# Side-chain replacements in a nanobody against an ArsR family regulator

The target was an ArsR family transcriptional regulator from Bilophila, or possibly one domain of it.

Target sequence: MFGMKPPLRLAIAALLLDGTPRTAQAVFEALAPDYPGERQLSPATVEAHLSALKAVGIVRAEDEAVDAFGSLILSFALTGYGRKKVEAAL

Starting nanobody, numbered sequentially along the chain: EVQLVESGGGLVQPGGSLRLSCAASGFTFRYSYMSWVRQAPGKGLEWIGRINLFGITLYNPSLKSLVTISRDNSKNTLYLQMNSLRAEDTATYYCARLSFGYGGFDYWGQGTTVTVSS

A model of the two together, with the target as the first chain:
């Protein structure tokens, strides 16, 4: 098939499989070229997906830094449970 | 340790085709974004394209019709198929692993040289 795209929440979680904690912005930047015109793909919606994944134990948040405007920037990583769930869905 | 080893380069006539391989080790290849980059003699680096973990490709628009990037996760191998080769395609070809969210490549191979000459 034409390299069918996975559902967005799965694609977001799968980017964390390499074990490197990622910010919502970094995840957005990695996904955007593969979802052109996807109106539900933005840094804000990626953060919302990551928060939902955190709420169900798929990811954990790590403290990062404060940006130039005083906003908290979090990195996210898969939990052990989350890794197993994501790998099974692939 | 991450290793990327390209192979398949050599001398080819104009109009010919060639498939390059990149053997990967030291990381979980199937979760990676992988890229091909080339450097012609005396020139800067030219991005060819990349393939994500789902097999979805992006290409440099100027090369899109000439190249196909693929991966075989069971062999931890990245491929570059090149067709209708021209003298200007003479270059050293590198595979590289993309660093997600940090804007670049974190590991490179040693390169394999392709010479297109009549």
């Amino acid at each position: 098939m034409f390299g069918m795209k996975p559902p967005l929440r799965l694609a977001i979680a799968a980017l964390l499989l390499d074990g490197t904690p990622r910010t919502a912005q970094a995840v957005f930047e990695a996904l955007a070229p593969d979802y052109p015109g996807e109106r539900q793909l933005s840094p804000a919606t990626v953060e919302a997906h990551l928060s939902a994944l955190k709420a169900v134990g798929i990811v954990r948040a790590e403290d990062e830094a404060v940006d130039a405007f005083g906003s908290l920037i979090l990195s996210f990583a898969l939990t052990g449970y989350g890794r197993k769930k994501v790998e099974a869905a692939l | 340790e991450v290793q990327l080893v390209e192979s398949g380069g050599g001398l080819v006539q104009p109009g010919g085709s060639l498939r390059l391989s990149c053997a990967a080790s030291g990381f979980t290849f199937r979760y990676s974004y992988m890229s091909w980059v080339r450097q012609a003699p005396g020139k800067g680096l030219e991005w060819i394209g990349r393939i994500n973990l789902f097999g979805i490709t992006l290409y440099n628009p100027s090369l899109k019709s000439l190249v196909t990037i693929s991966r075989d996760n069971s062999k931890n191998t990245l491929y570059l198929q090149m067709n209708s080769l021209r003298a200007e395609d003479t270059a050293t070809y590198y595979c590289a692993r993309l660093s997600f969210g940090y804007g670049g490549f974190d590991y490179w191979g040693q390169g394999t040289t392709v010479t297109v000459s009549s």

The structures and binding effects described here, however plausible, were computed rather than measured.

## L53Y/F54I

The first variant replaced two CDR2 residues of the starting nanobody, which had no reliable pose from which to read contacts. Were L53Y/F54I adopted, the target was predicted to be held more weakly. The variant also lacked a reliable pose, and neither replacement could be blamed alone. The starting design remained the baseline.

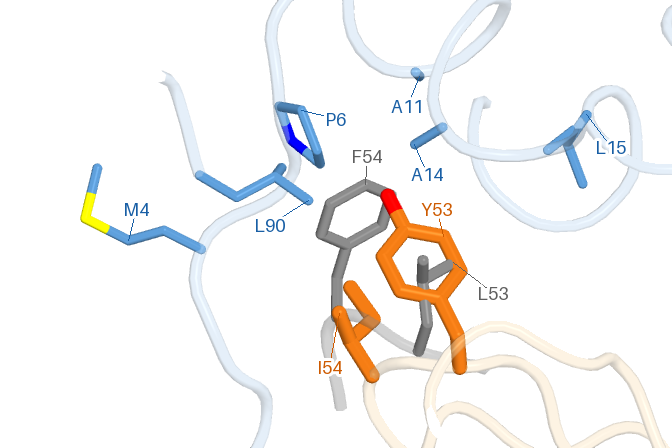
L53Y/F54I, with old side chains in gray, new ones in orange, and target residues including P6, A11, A14 and L15 in blue. Each close-up shows one of several predicted models, with close polar atoms joined by dashes; the discussion ignores those that don't recur across predictions.

## F54V

Binder F54, still without assignable contacts, became valine. Applied to this baseline, F54V was predicted to be detrimental to binding. No dependable pose emerged to explain the result, although valine offered less hydrophobic surface to bury.

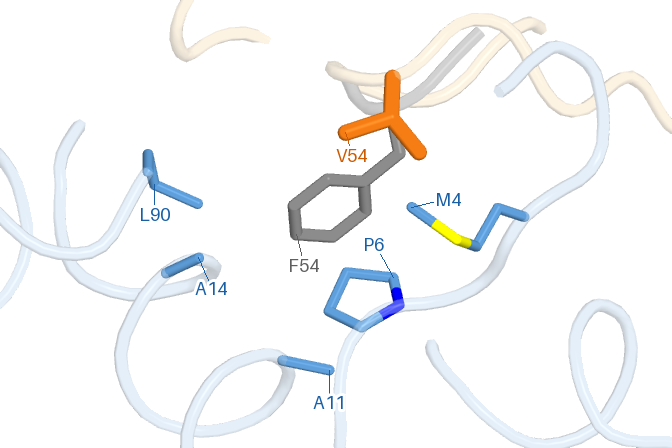
F54V near target M4, P6, A11, A14 and L90.

## S32N

In CDR1, binder S32, whose contacts were likewise unknown, became asparagine. Against the target, S32N made for a better predicted binder and became the baseline. The complex now had a credible pose, yet N32 made no consistent contact with the target. The benefit may have been indirect, perhaps through the shape of the loop.

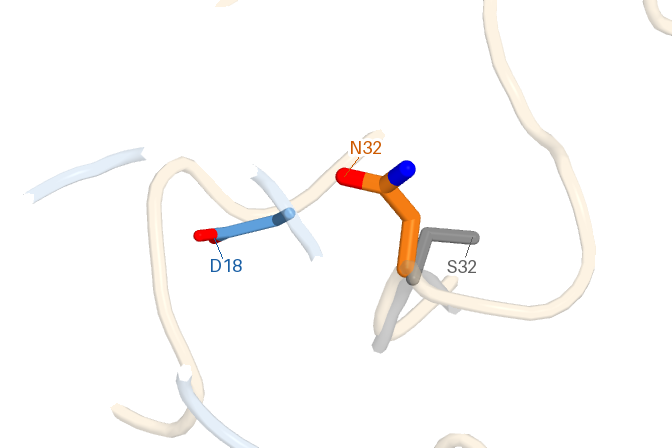
S32N near target D18.

## Y33G

Binder Y33 in CDR1, which lay against target L15 and hydrogen-bonded to the backbone of A30, became glycine. Compared with the baseline, the computed outcome was strongly negative for binding. The variant could not be placed reliably, probably because glycine removed the ring covering L15 and loosened the loop.

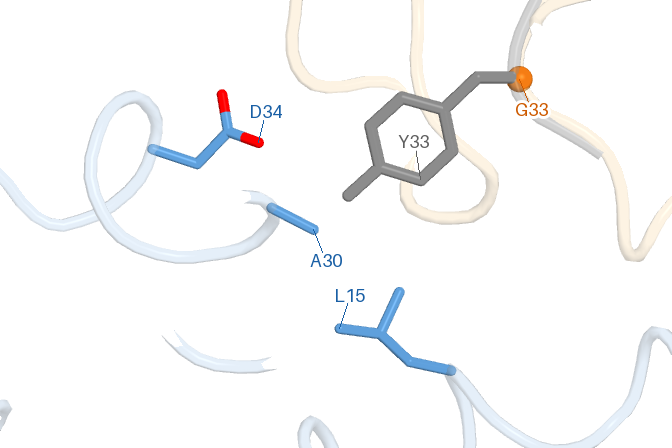
Y33G laid onto the earlier design's pose, with target L15, A30 and D34.

## F54V with N32 present

Valine was tried again at binder F54, which now packed against target P6, A11 and A14 and shared a backbone hydrogen bond with G3. According to the structural model, F54V greatly decreased binding. The pose became uncertain. Valine had the same backbone groups, so the likelier cause was a side chain too short to span this nonpolar patch.

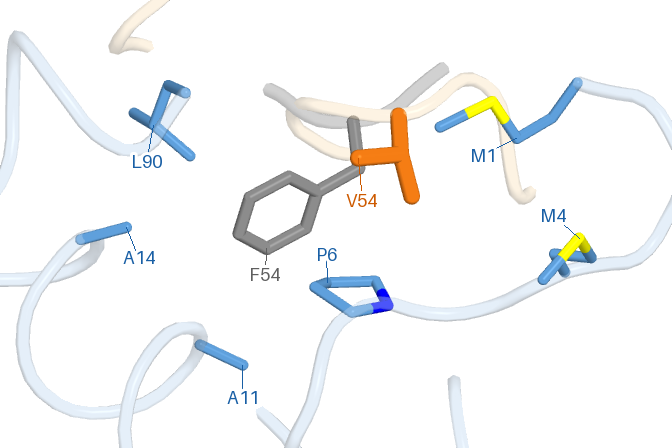
F54V among target M1, M4, P6, A11, A14 and L90.

## Y33D

Aspartate replaced binder Y33, the partner of target L15 and A30. Checked in silico, Y33D looked like a major downgrade. No convincing pose remained, plausibly because a short, charged side chain was costly to bury against leucine and could not reproduce the ring's packing.

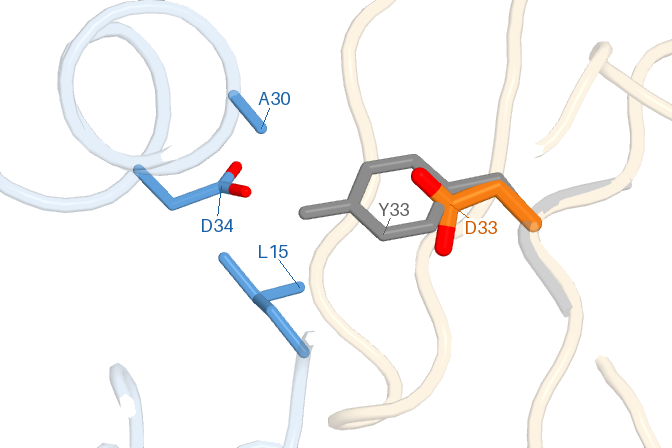
Y33D laid onto the earlier design's pose, beside target L15, A30 and D34.

## F100T

In CDR3, binder F100, which contacted target L15, R22, A26, V27 and A30, became threonine. Were F100T adopted, the target was expected to be held far more weakly. The binder no longer settled into a clear position. A small polar side chain presumably could not cover this broad, mostly hydrophobic surface.

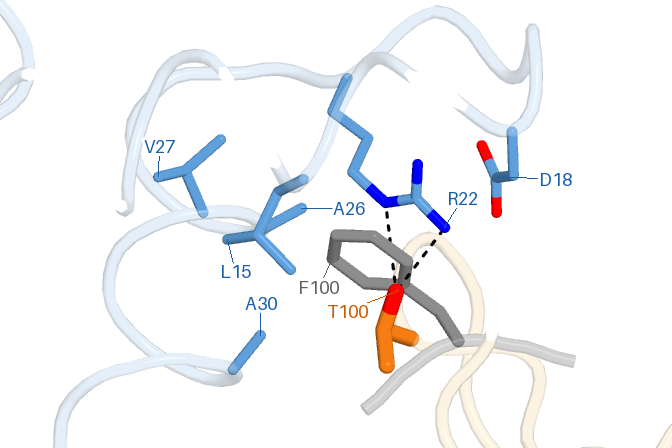
F100T with target L15, D18, R22, A26, V27 and A30.

## N32L/F54D

This variant changed binder N32, which had no steady partner, and F54, which covered target P6, A11 and A14. Applied together, the replacements were predicted to be highly detrimental to binding. The pose was again unresolved. Charge on a nonpolar patch was a likely cause, though the effect of N32L was not isolated.

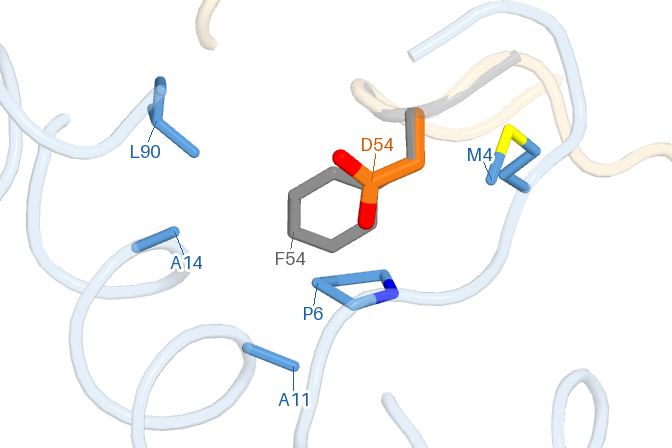
F54D laid onto the earlier design's pose, near target P6, A11 and A14.

## N32S/F54E

Binder N32 returned to serine, while glutamate replaced the F54 ring on the same target patch. N32S/F54E made for a far worse predicted binder. No trustworthy contacts remained. Both changes may have contributed, since serine had already fared worse than asparagine, and glutamate brought the same charge as aspartate.

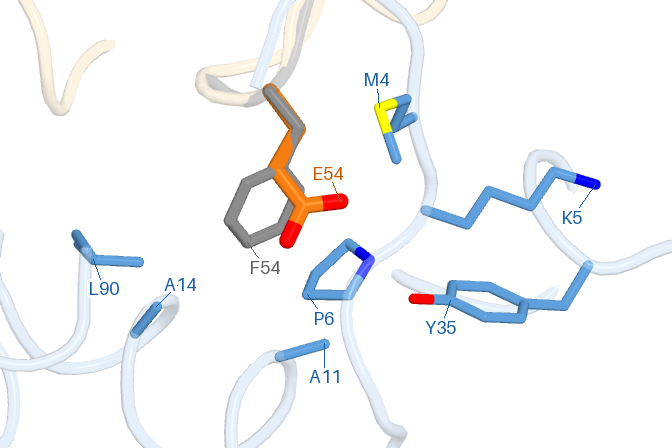
F54E laid onto the earlier design's pose, with target residues including K5, P6, A11 and A14.

## Y31I

Binder Y31 in CDR1, which rested on target L17 and D18 and hydrogen-bonded to E87, became isoleucine. Against the baseline, still the S32N design, the computed outcome was negative for binding. I31 kept the contacts with L17 and D18 but had no hydroxyl to offer E87, which probably contributed to the decline.

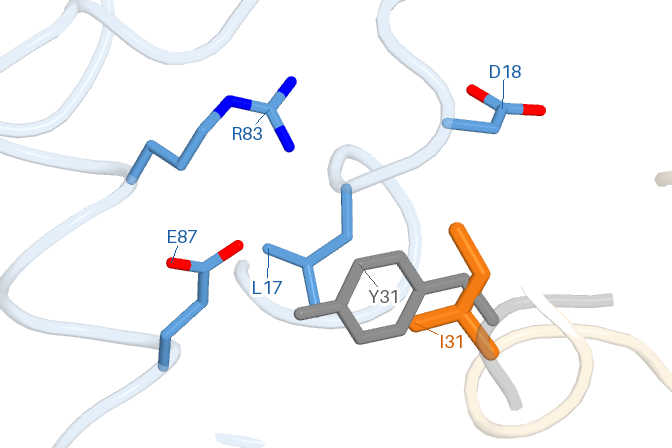
Y31I with target L17, D18, R83 and E87.

## Y33F/N52T

Binder Y33, which touched target L15 and bonded to the A30 backbone, became phenylalanine. In CDR2, N52, which hydrogen-bonded to target D34, became threonine. According to the structural model, Y33F/N52T increased binding, and both replacements were carried forward.

F33 still packed against L15, while T52 only grazed D34. Elsewhere, binder I56 gained contact with target M4, and framework residue R71 with target F2. The two hydrogen bonds thus appeared dispensable, perhaps because a small shift improved packing nearby. Neither replacement could be credited alone.

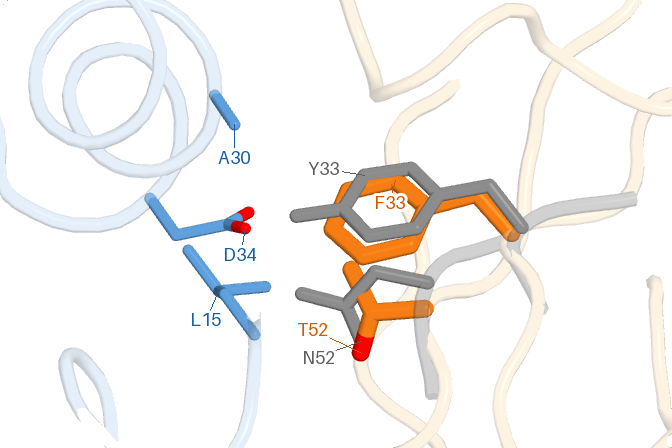
Y33F/N52T with target L15, A30 and D34.

## G55Q

Binder G55 in CDR2, which brushed target F2 and G3, became glutamine. Checked in silico, G55Q looked like a downgrade. Q55 packed against F2, but binder R71 lost its own contact there, suggesting that the added side chain displaced a more useful interaction.

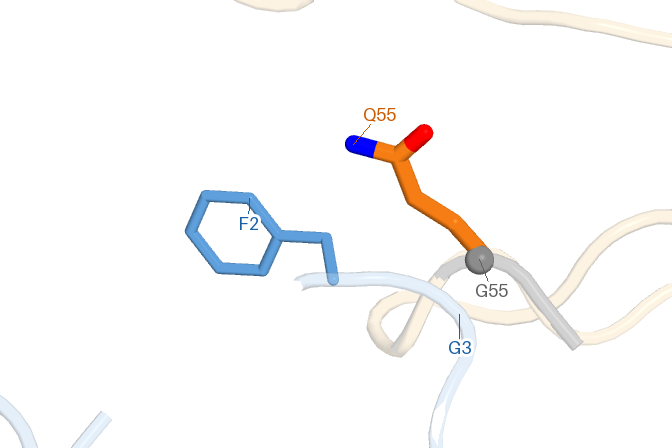
G55Q beside target F2 and G3.

## S99D

Binder S99 in CDR3, which had no lasting target contact, became aspartate. With S99D adopted, the target was predicted to be held much more tightly, and this variant became the baseline. D99 formed a salt bridge with target R22, while neighboring F100 lost contact with target V27. Pairing opposite charges at a previously idle position apparently far outweighed that loss.

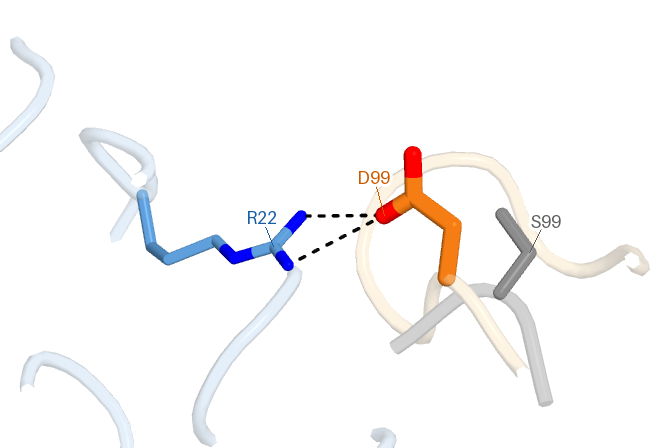
S99D beside target R22.

## G55N

Asparagine replaced binder G55, still in light contact with target F2 and G3. Applied to the new baseline, G55N was predicted to be detrimental to binding. N55 made only the same glancing contacts, while binder I56 and R71 lost their packing against target M4 and F2, respectively. Glycine may have allowed a close fit that a side chain disturbed.

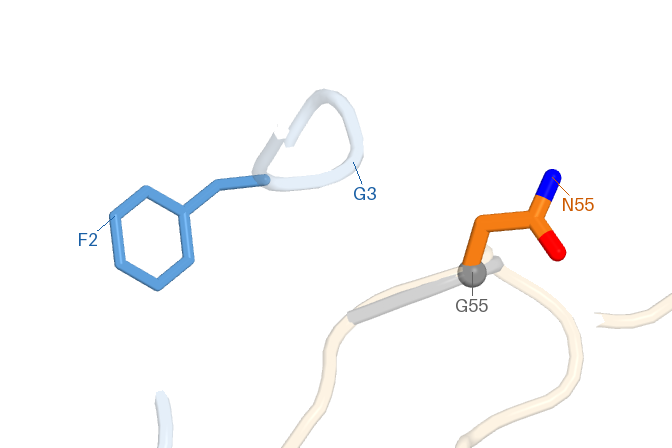
G55N beside target F2 and G3.

## G55E/F100Y

Binder G55, beside target F2 and G3, became glutamate, and F100, on target L15, R22, A26 and A30, became tyrosine. Together they made for a far worse predicted binder.

Y100 retained most of the packing and added hydrogen bonds to R22 and the L15 backbone. However, E55 found no steady partner, binder F54 lost its backbone bond to target G3, and binder R71 left target F2. Disruption around CDR2 may have outweighed the new bonds, although a cost of burying the tyrosine hydroxyl could not be excluded.

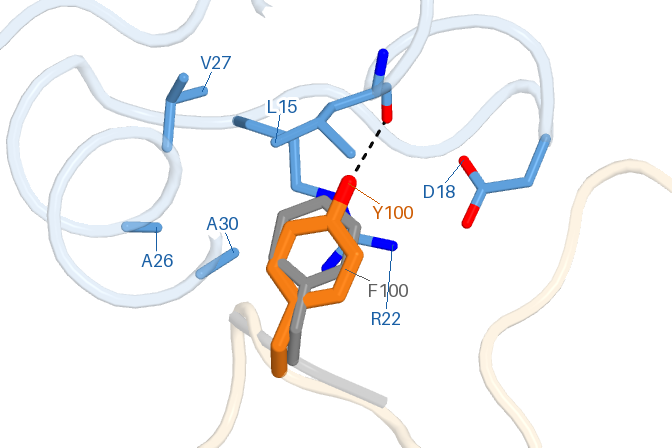
F100Y with target L15, D18, R22, A26, V27 and A30.

## Y31L

Leucine replaced binder Y31, which in this baseline packed against target L17 and E87 and hydrogen-bonded to the latter. The computed outcome was strongly negative for binding. No reliable pose survived. Like isoleucine, leucine lacked both ring and hydroxyl, a likely handicap. The contacts did not explain its larger penalty, and the two were tested on different baselines.

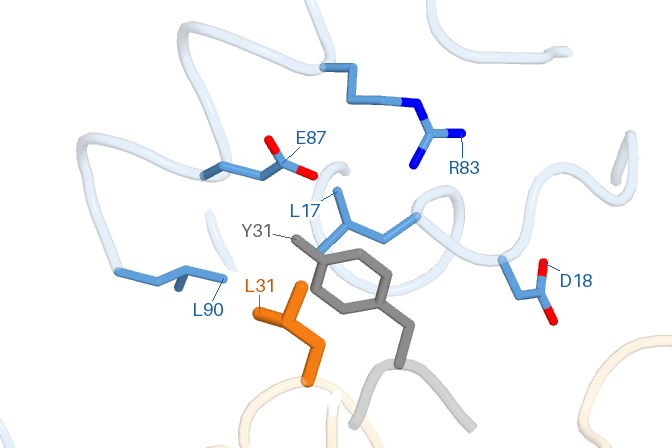
Y31L with target L17, D18, R83, E87 and L90.

## S32N/Y33F/N52T/S99D

The best design overall carried these four replacements and was predicted to bind far better than the starting nanobody, with a well-defined interface.

Final sequence: EVQLVESGGGLVQPGGSLRLSCAASGFTFRYNFMSWVRQAPGKGLEWIGRITLFGITLYNPSLKSLVTISRDNSKNTLYLQMNSLRAEDTATYYCARLDFGYGGFDYWGQGTTVTVSS

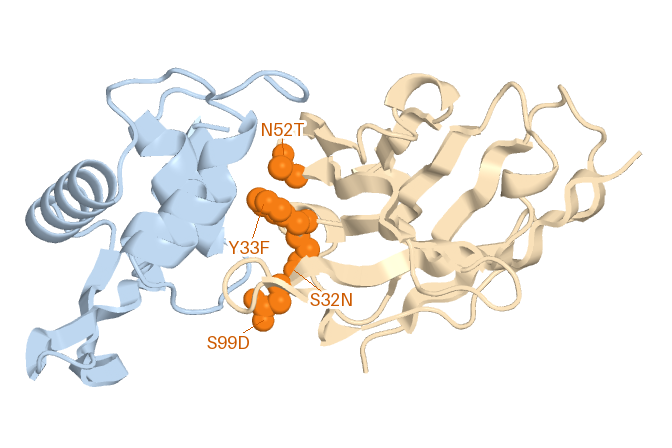
The whole final complex, with the target in pale blue, the binder in pale orange, and the side chains changed by S32N/Y33F/N52T/S99D as orange spheres.

The predictions favored aromatic binder side chains on the target's nonpolar surface: F54 on P6, A11 and A14, F33 on L15 and A30, and F100 on L15, R22, A26 and A30. Polar pairings complemented them, with binder Y31 hydrogen-bonded to target E87, and binder D99 and R50 in salt bridges with target R22 and D34, respectively. Binder L53, I56, L58 and R71 added packing.

The predictions also favored asparagine at binder position 32, glycine at 55 and, alongside F33, threonine at 52, although these touched the target little or not at all. They disfavored smaller or acidic residues at 33 and 54, threonine at 100, aliphatic residues at 31, and every side chain tried at 55. Added charge was favored where it met an opposite charge and left the aromatic contacts largely intact.